The target is a DUF3892 domain-containing protein from Algoriphagus.

Target sequence: MTRLRILCCKKFQDSEQKIEITQVGGVNARGEKWAISTKDAVHGIQNGDYEFYIVHEFQELEVLVSEDPEKHLFARGLGYLHNLLEDLPDCP

Starting nanobody, numbered sequentially along the chain: EVQLVESGGGLVQAGGSLRLSCAASGRTSSIMLSGWFRQAPGKERTFVARIDSPSGSTYYADSVKGRFTISRDNAKNTVYLQMNSLKPEDTAIYYCAARGFSDRSKDFTYWGQGTQVTVSS

Folding the sequences together gives this model.
């Protein structure tokens, strides 16, 4: 299982002001920029091919897939109530 | 969905080099694994090399380690196999293969038509 750090995401805000993360990205161990859709990241996690994490306040937080039928990526912890993926910068 | 086209095959003398290319088209952003396989006459197709996305990790069959290098150019949606120090036993049809994130099977699902590599002594 390959473990990668997410450094950025692409966000979309619908008419109800709900933030949806549509893409995640980063830089791999070879220094290469990468970006994949949320759906592909969900498949990678659920098929056991990849683990993703973020670093927030010097701590690694695992990126998880939501239990609801509309699968979403999230990272929570450190006392925050919101999805910490939303705090990442936009992918270039 | 995903189409793969190999190029760069040909006839080369032992000790020589060739670079194979595999151009991908279609839903290329969904490719998780890309690789090369080869099939010599009368033999089963065998693994040569693999490069994973998004990690960039590479893997090689023991018979080609140190001689072959897999690489990619994401801007061109192309994967390369640099083959150095070629031997007559490297003679085969070389196939490019790929697997997507959503594929349940651990097998490669997309295959090119192959390119012939012939190494003369």

Every structure and binding outcome here comes from computation rather than experiment.

## Mutant 1

The binder's Phe101, in CDR3, lies against target Ile36, Asp40 and Tyr50, and its backbone hydrogen-bonds to target Asn47. Would you expect phenylalanine 101 to tyrosine to help it engage the target?

No, it is predicted to hinder engagement greatly. No reliable bound structure emerges, so any cost of the added hydroxyl is conjecture.

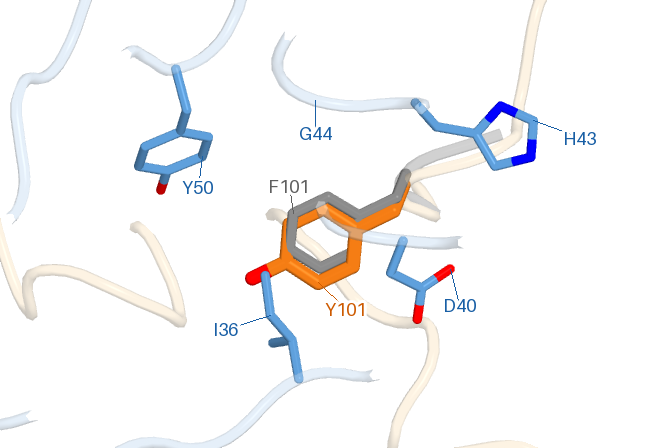
Phenylalanine 101 to tyrosine, laid onto the earlier pose near target Ile36, Asp40 and Tyr50, with the old side chain gray, the new one orange and target residues blue. Only one of the repeated predictions is pictured each time, with dashes for its possible hydrogen bonds; a bond that most other predictions lack is treated as absent in the text.

## Mutant 2

The binder's Ser102, also in CDR3, rests against His43 on a target helix. Does serine 102 to tyrosine give the target a stronger partner?

No, a much weaker one is predicted, with no dependable pose. A rigid aromatic ring may fit poorly beside this helix.

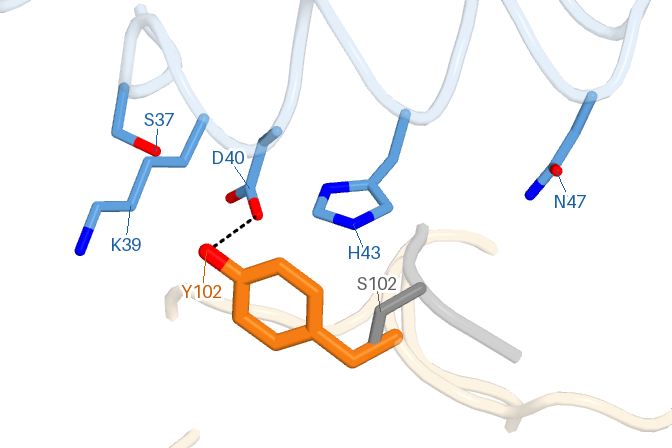
Serine 102 to tyrosine, near target Lys39, Asp40 and His43.

## Mutant 3

In CDR2, the binder's Ser57 only grazes target Arg30. Is serine 57 to aspartate bad news for binding?

No, good news: predicted binding rises. Asp57 forms a salt bridge with that arginine, which probably turns a marginal contact into a useful one. This becomes the best design so far.

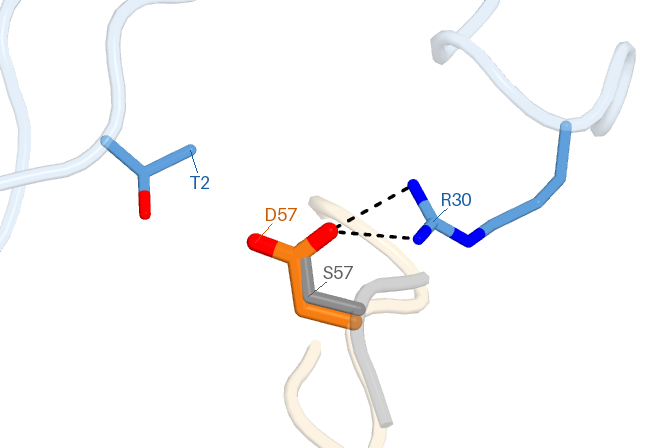
Serine 57 to aspartate, near target Thr2 and Arg30.

## Mutant 4

The binder's Gly56 makes a backbone hydrogen bond to target Arg30, its Arg99 pairs with target Asp49, and its Phe101 covers target Ile36, Asp40 and Tyr50. How do glycine 56 to asparagine, arginine 99 to glutamate and phenylalanine 101 to tryptophan affect affinity?

Predicted affinity falls sharply, and the binder cannot be placed with confidence. Glu99 could repel target Asp49, and tryptophan could crowd its site, but the effects cannot be separated.

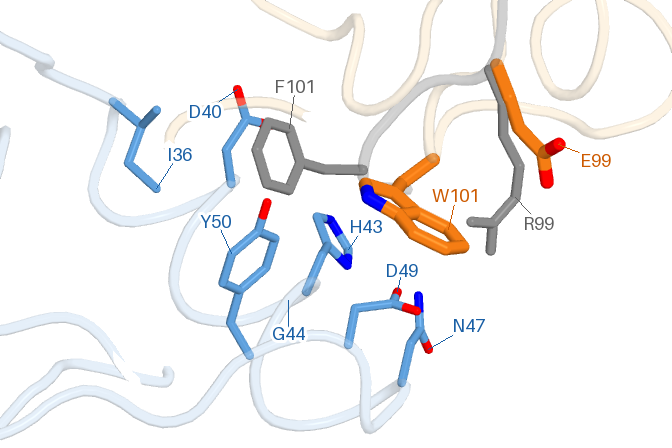
Phenylalanine 101 to tryptophan and arginine 99 to glutamate, laid onto the earlier pose near target Ile36, Asp49 and Tyr50.

## Mutant 5

Glycine 56 to leucine adds a side chain where the binder's backbone bonds to target Arg30. Would skipping it mean missing a better binder?

No, predicted binding declines steeply. Leu56 presses against target Glu32 and the backbone bond disappears. So do the salt bridge from binder Arg72 to target Glu32 and the hydrogen bond from binder Ser30 to target Asp40. A greasy side chain probably suits this charged patch poorly.

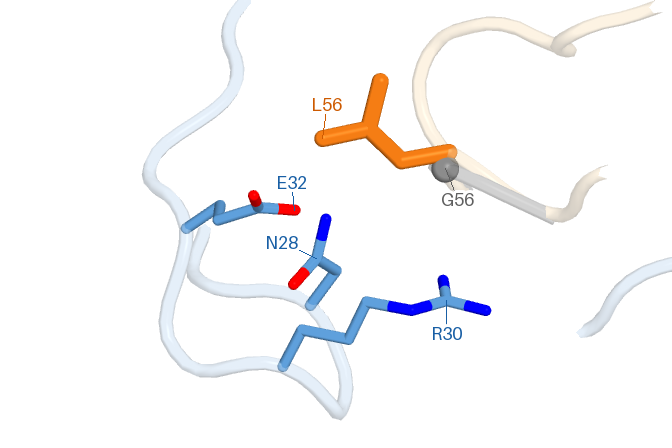
Glycine 56 to leucine, near target Asn28, Arg30 and Glu32.

## Mutant 6

The binder's Pro54, in CDR2, sits against target Leu4, Trp34 and Tyr50, while its Asp103, in CDR3, just brushes target Asn47. Are proline 54 to leucine and aspartate 103 to serine together a gain or a loss?

A predicted gain, and both are carried forward. Leu54 keeps proline's contacts and also reaches target Ile36 and Phe52, plausibly filling a hydrophobic pocket more completely. Ser103 makes a backbone hydrogen bond to target Asn47. Binder Asp52 replaces binder Ser53 in bonding to target Tyr50, while binder Ser30 loses its bond to target Asp40. Neither substitution can take sole credit.

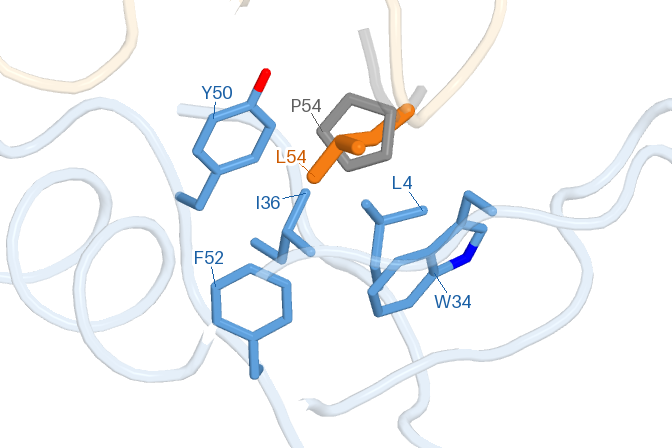
Proline 54 to leucine, among target Leu4, Trp34, Ile36, Tyr50 and Phe52.

## Mutant 7

Would you expect serine 102 to arginine, where the binder touches target His43, to help engagement?

No, predicted engagement is about the same, so Ser102 stays. Arg102 lies along target Lys39 and His43 and forms a salt bridge with target Asp40. The nearby positive lysine, or the cost of ordering a flexible side chain, may cancel the benefit.

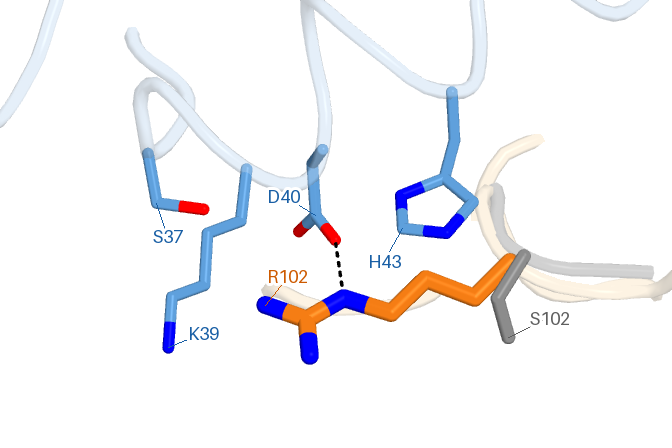
Serine 102 to arginine, near target Lys39, Asp40 and His43.

## Mutant 8

The binder's Met32, in CDR1, contacts target Asp49 and Tyr50, its Gly100 has no lasting contact, and its Ser103 bonds to target Asn47. Do methionine 32 to leucine, glycine 100 to leucine and serine 103 to aspartate make a stronger partner?

No, an equivalent one is predicted, and none is kept. Leu32 preserves methionine's contacts and Leu100 makes no steady ones. Asp103 gives up its bond, while binder Ser30 regains its bond to target Asp40, so small effects may balance.

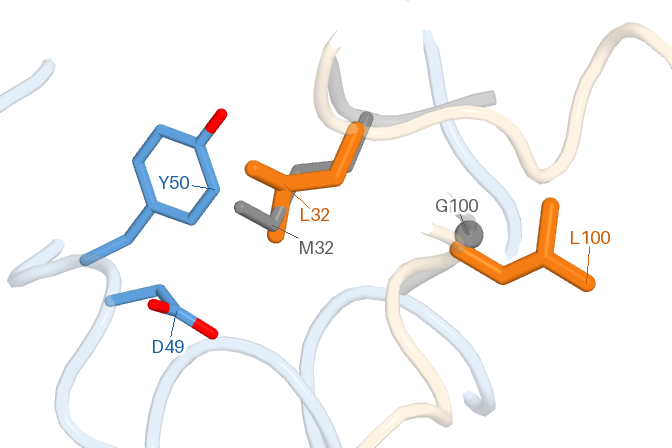
Methionine 32 to leucine and glycine 100 to leucine, with target Asp49 and Tyr50.

## Mutant 9

The binder's Asp52 hydrogen-bonds to target Tyr50, its Ser55 backbone bonds to target Asn28, and its Arg99 pairs with target Asp49. Are aspartate 52 to histidine, serine 55 to arginine and arginine 99 to serine bad news?

Yes, predicted binding suffers badly, leaving no trustworthy pose. Ser99 cannot form the salt bridge, and the larger CDR2 side chains may crowd the loop, though no single cause is isolated.

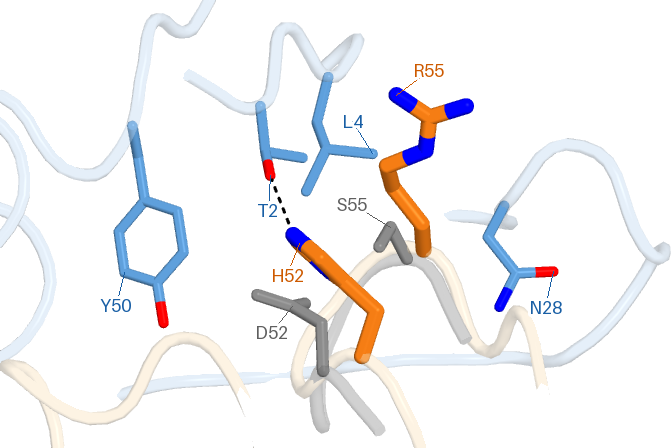
Serine 55 to arginine and aspartate 52 to histidine, near target Leu4, Asn28 and Tyr50.

## Mutant 10

The binder's Asp52 bonds to target Tyr50, its Leu54 fills the hydrophobic pocket, and its Gly56 now only skims target Asn28, Arg30 and Glu32. What do aspartate 52 to glutamate, leucine 54 to proline and glycine 56 to glutamate do to affinity?

Predicted affinity drops greatly, and the bound arrangement is uncertain. Proline reached less of the pocket earlier but still allowed a pose, so the combination may be responsible.

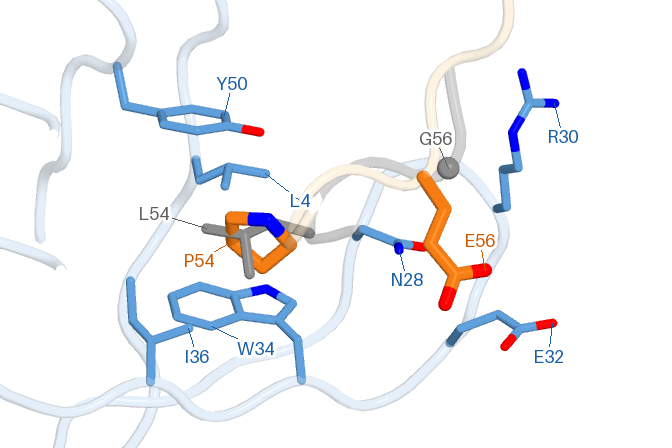
Leucine 54 to proline and glycine 56 to glutamate, near target Leu4, Arg30, Glu32 and Trp34.

## Mutant 11

Phenylalanine 101 to serine removes the binder's ring from target Ile36, Asp40 and Tyr50. Would passing it over mean missing a better binder?

No, predicted binding is far weaker. Ser101 hydrogen-bonds to target Asp40 and keeps the backbone bond to target Asn47, but leaves Ile36 and Tyr50. Binder Met32 shifts from target Asp49 toward Ile36, and binder Ser102 loses target His43. A new hydrogen bond apparently cannot replace the buried ring.

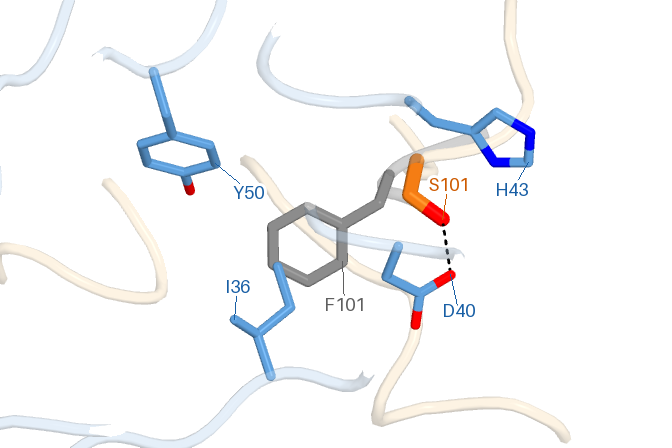
Phenylalanine 101 to serine, near target Ile36, Asp40 and Tyr50.

## Mutant 12

The binder's Leu33 and Ser34, in CDR1, and Gly100, in CDR3, make no lasting target contact. Are leucine 33 to isoleucine, serine 34 to threonine and glycine 100 to leucine a gain or a loss?

A predicted gain, making this the best design so far. None of the new residues steadily touches the target, although binder Ser30 recovers its bond to target Asp40. That bond also returned in mutant 8 without a gain, so contacts do not fully explain the result. The substitutions may support the loops' shapes.

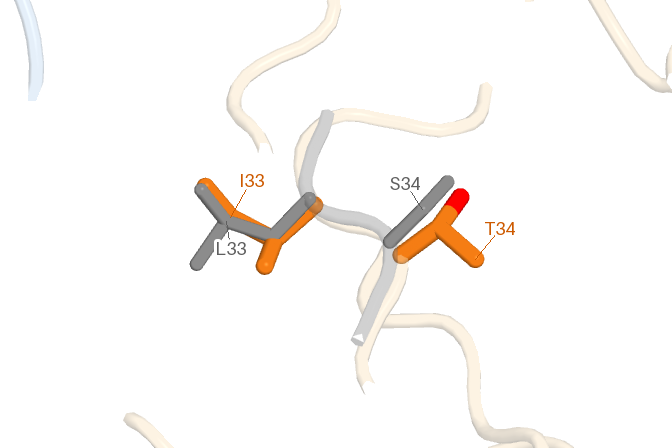
Leucine 33 to isoleucine and serine 34 to threonine, with no target residue close enough to draw.

## Mutant 13

The binder's Ser30 bonds to target Asp40, and its Ser102 touches target His43. Would you expect serine 30 to tyrosine with serine 102 to leucine to help?

No, the pair is predicted to hinder engagement. Tyr30 hardly reaches Asp40, while Leu102 spreads over target Lys39, Asp40 and His43. Binder Phe101 moves its backbone bond from target Asn47 to His43, and binder Ser103 also lets go of Asn47. The extra packing seems not to repay the lost bonds.

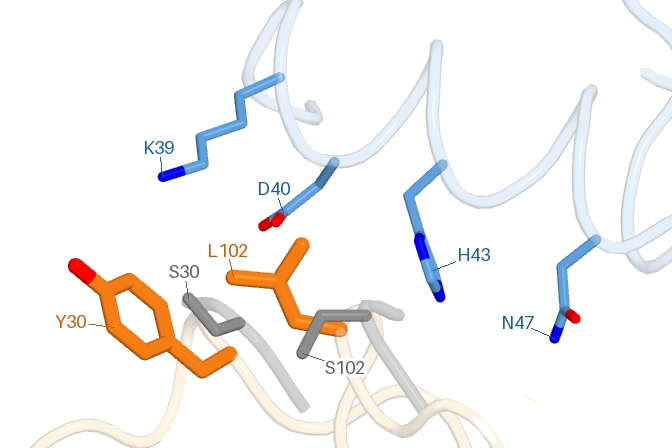
Serine 102 to leucine and serine 30 to tyrosine, near target Asp40, His43 and Asn47.

## Mutant 14

The binder's Met32, Asp52 and Arg99 together hold target Asp49 and Tyr50. Do methionine 32 to aspartate, aspartate 52 to tyrosine and arginine 99 to asparagine make a stronger partner?

No, a weaker one is predicted. Asp32 hydrogen-bonds to target Tyr50 but brings negative charge close to target Asp49. Tyr52 scarcely meets Tyr50, and Asn99 loses contact. Trading attraction for repulsion around Asp49 probably contributes.

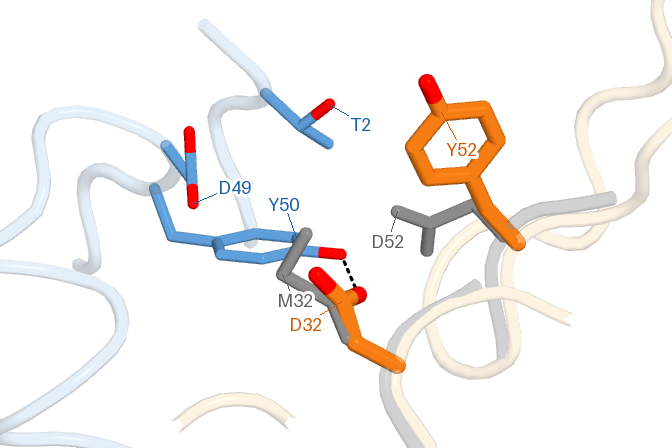
Methionine 32 to aspartate and aspartate 52 to tyrosine, near target Asp49 and Tyr50.

## Mutant 15

Is serine 30 to asparagine with serine 102 to leucine bad news for the binder, whose serines meet target Asp40 and His43 respectively?

Yes, predicted binding suffers. Asn30 only grazes Asp40, Leu102 again covers target Lys39, Asp40 and His43, and binder Phe101 loses its bond to target Asn47. The resemblance to mutant 13 suggests leucine displaces CDR3, but both mutants also replace Ser30.

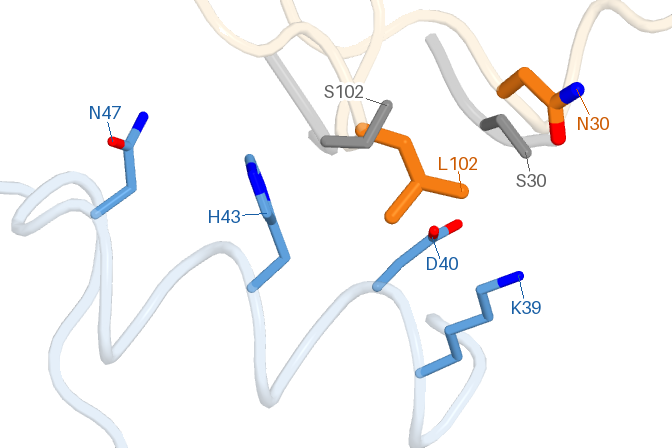
Serine 102 to leucine and serine 30 to asparagine, near target Asp40, His43 and Asn47.

## Mutant 16

The binder's Met32 contacts target Asp49 and Tyr50, and its Leu54 reaches target Phe52 in the pocket. How do methionine 32 to isoleucine and leucine 54 to isoleucine affect affinity?

Predicted affinity decreases greatly. Ile32 keeps methionine's contacts, but Ile54 falls short of Phe52, and binder Ser102 loses target His43. Isoleucine branches next to the backbone, which may spoil the fit at either position.

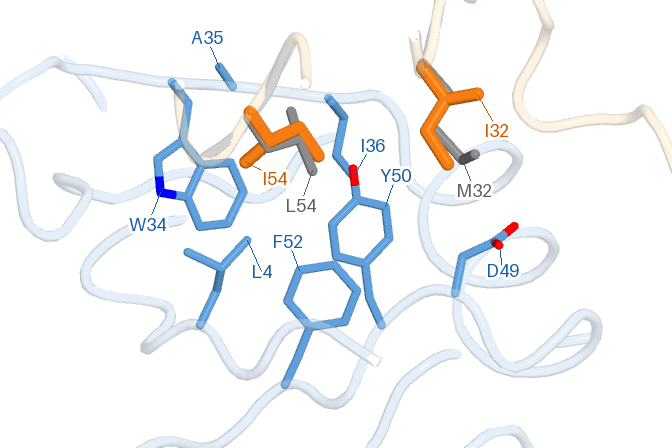
Leucine 54 to isoleucine and methionine 32 to isoleucine, near target Trp34, Asp49, Tyr50 and Phe52.

## Mutant 17

The binder's Leu54 occupies the pocket, its Ser55 bonds to target Asn28, and its Phe101 covers target Ile36, Asp40 and Tyr50. Would dropping the combination of leucine 54 to methionine, serine 55 to threonine and phenylalanine 101 to tyrosine mean missing a better binder?

No, predicted binding declines. Yet all three keep their predecessors' contacts, and Thr55 adds target Thr2 and Leu4, so contacts do not explain the loss. Tyr101 is a suspect given mutant 1, though here it finds a pose.

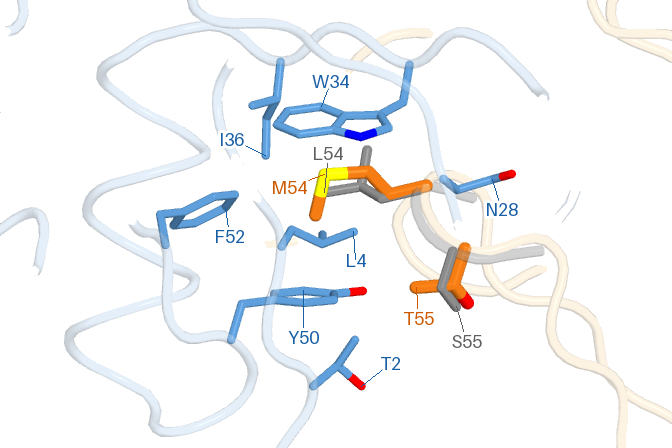
Leucine 54 to methionine and serine 55 to threonine, near target Thr2, Leu4, Asn28 and Phe52.

## Mutant 18

In the best design so far, the Gly56 backbone bonds to target Arg30. Is glycine 56 to glutamate alone a gain or a loss?

Seemingly neither: the prediction is a wash, and glycine stays. Glu56 loses that bond and lies against target Glu32, which loses its salt bridge to binder Arg72. Leucine broke the same contacts at far greater cost, so a polar side chain may suit this patch better, although the surrounding design also differs.

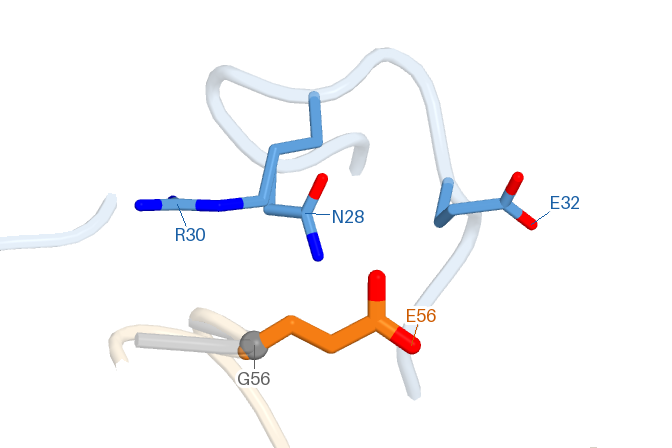
Glycine 56 to glutamate, near target Asn28, Arg30 and Glu32.

## Mutant 19

The binder's Met32 contacts target Asp49 and Tyr50, its Leu54 fills the pocket, and its Asp57 pairs with target Arg30. Would you expect methionine 32 to alanine, leucine 54 to proline and aspartate 57 to serine to help?

No, they are predicted to hinder engagement severely. Ala32 and Ser57 lose contact, and Pro54 misses target Phe52. Binder Asp52 and Phe101 both leave target Tyr50, though binder Ser53 regains a backbone bond to it. Several losses probably add up.

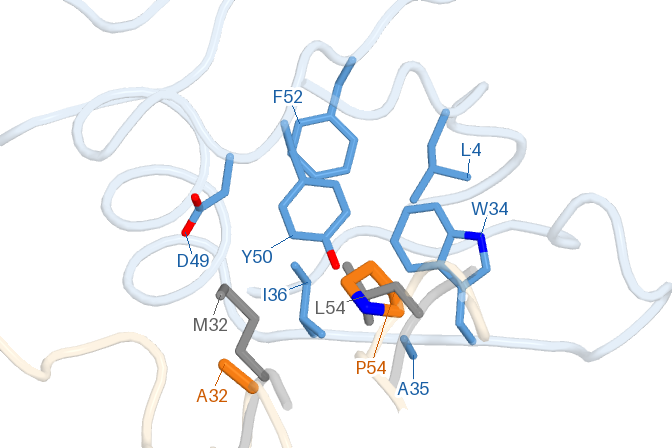
Leucine 54 to proline and methionine 32 to alanine, near target Trp34, Asp49, Tyr50 and Phe52.

## The overall best design

Mutant 12 has a confidently modelled interface and is predicted to bind far better than the start. It carries Ile33, Thr34, Leu54, Asp57, Leu100 and Ser103.

Its sequence: EVQLVESGGGLVQAGGSLRLSCAASGRTSSIMITGWFRQAPGKERTFVARIDSLSGDTYYADSVKGRFTISRDNAKNTVYLQMNSLKPEDTAIYYCAARLFSSRSKDFTYWGQGTQVTVSS

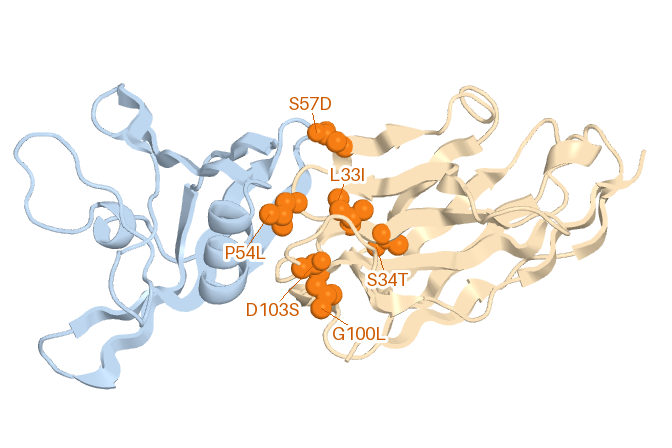
The final complex, with the target pale blue, the binder pale orange and the side chains that differ from the start as orange spheres.

## What this target wants

The predictions favor two hydrophobic anchors on the binder. Leu54 fills the pocket of target Leu4, Trp34, Ile36, Tyr50 and Phe52, and Phe101 covers target Ile36, Asp40 and Tyr50. Every mutant replacing either fares worse, although only position 101 is changed alone. Binder Met32 adds packing against target Asp49 and Tyr50, where leucine also appears tolerable.

Around these anchors, the predictions favor complementary charges: binder Asp57 with target Arg30, the one improvement isolated to a single substitution, and binder Arg99 with target Asp49. Framework Arg72 pairs with target Glu32 but seems dispensable. Small polar residues suit binder positions 30, 52, 55, 102 and 103, glycine suffices at 56, and Ile33, Thr34 and Leu100 help as a group without steady target contact.

The predictions argue against serine or tyrosine at binder position 101, tyrosine at 102, leucine at 56, negative charge near target Asp49, and extra bulk that costs the hydrogen bonds to target Asp40 and Asn47.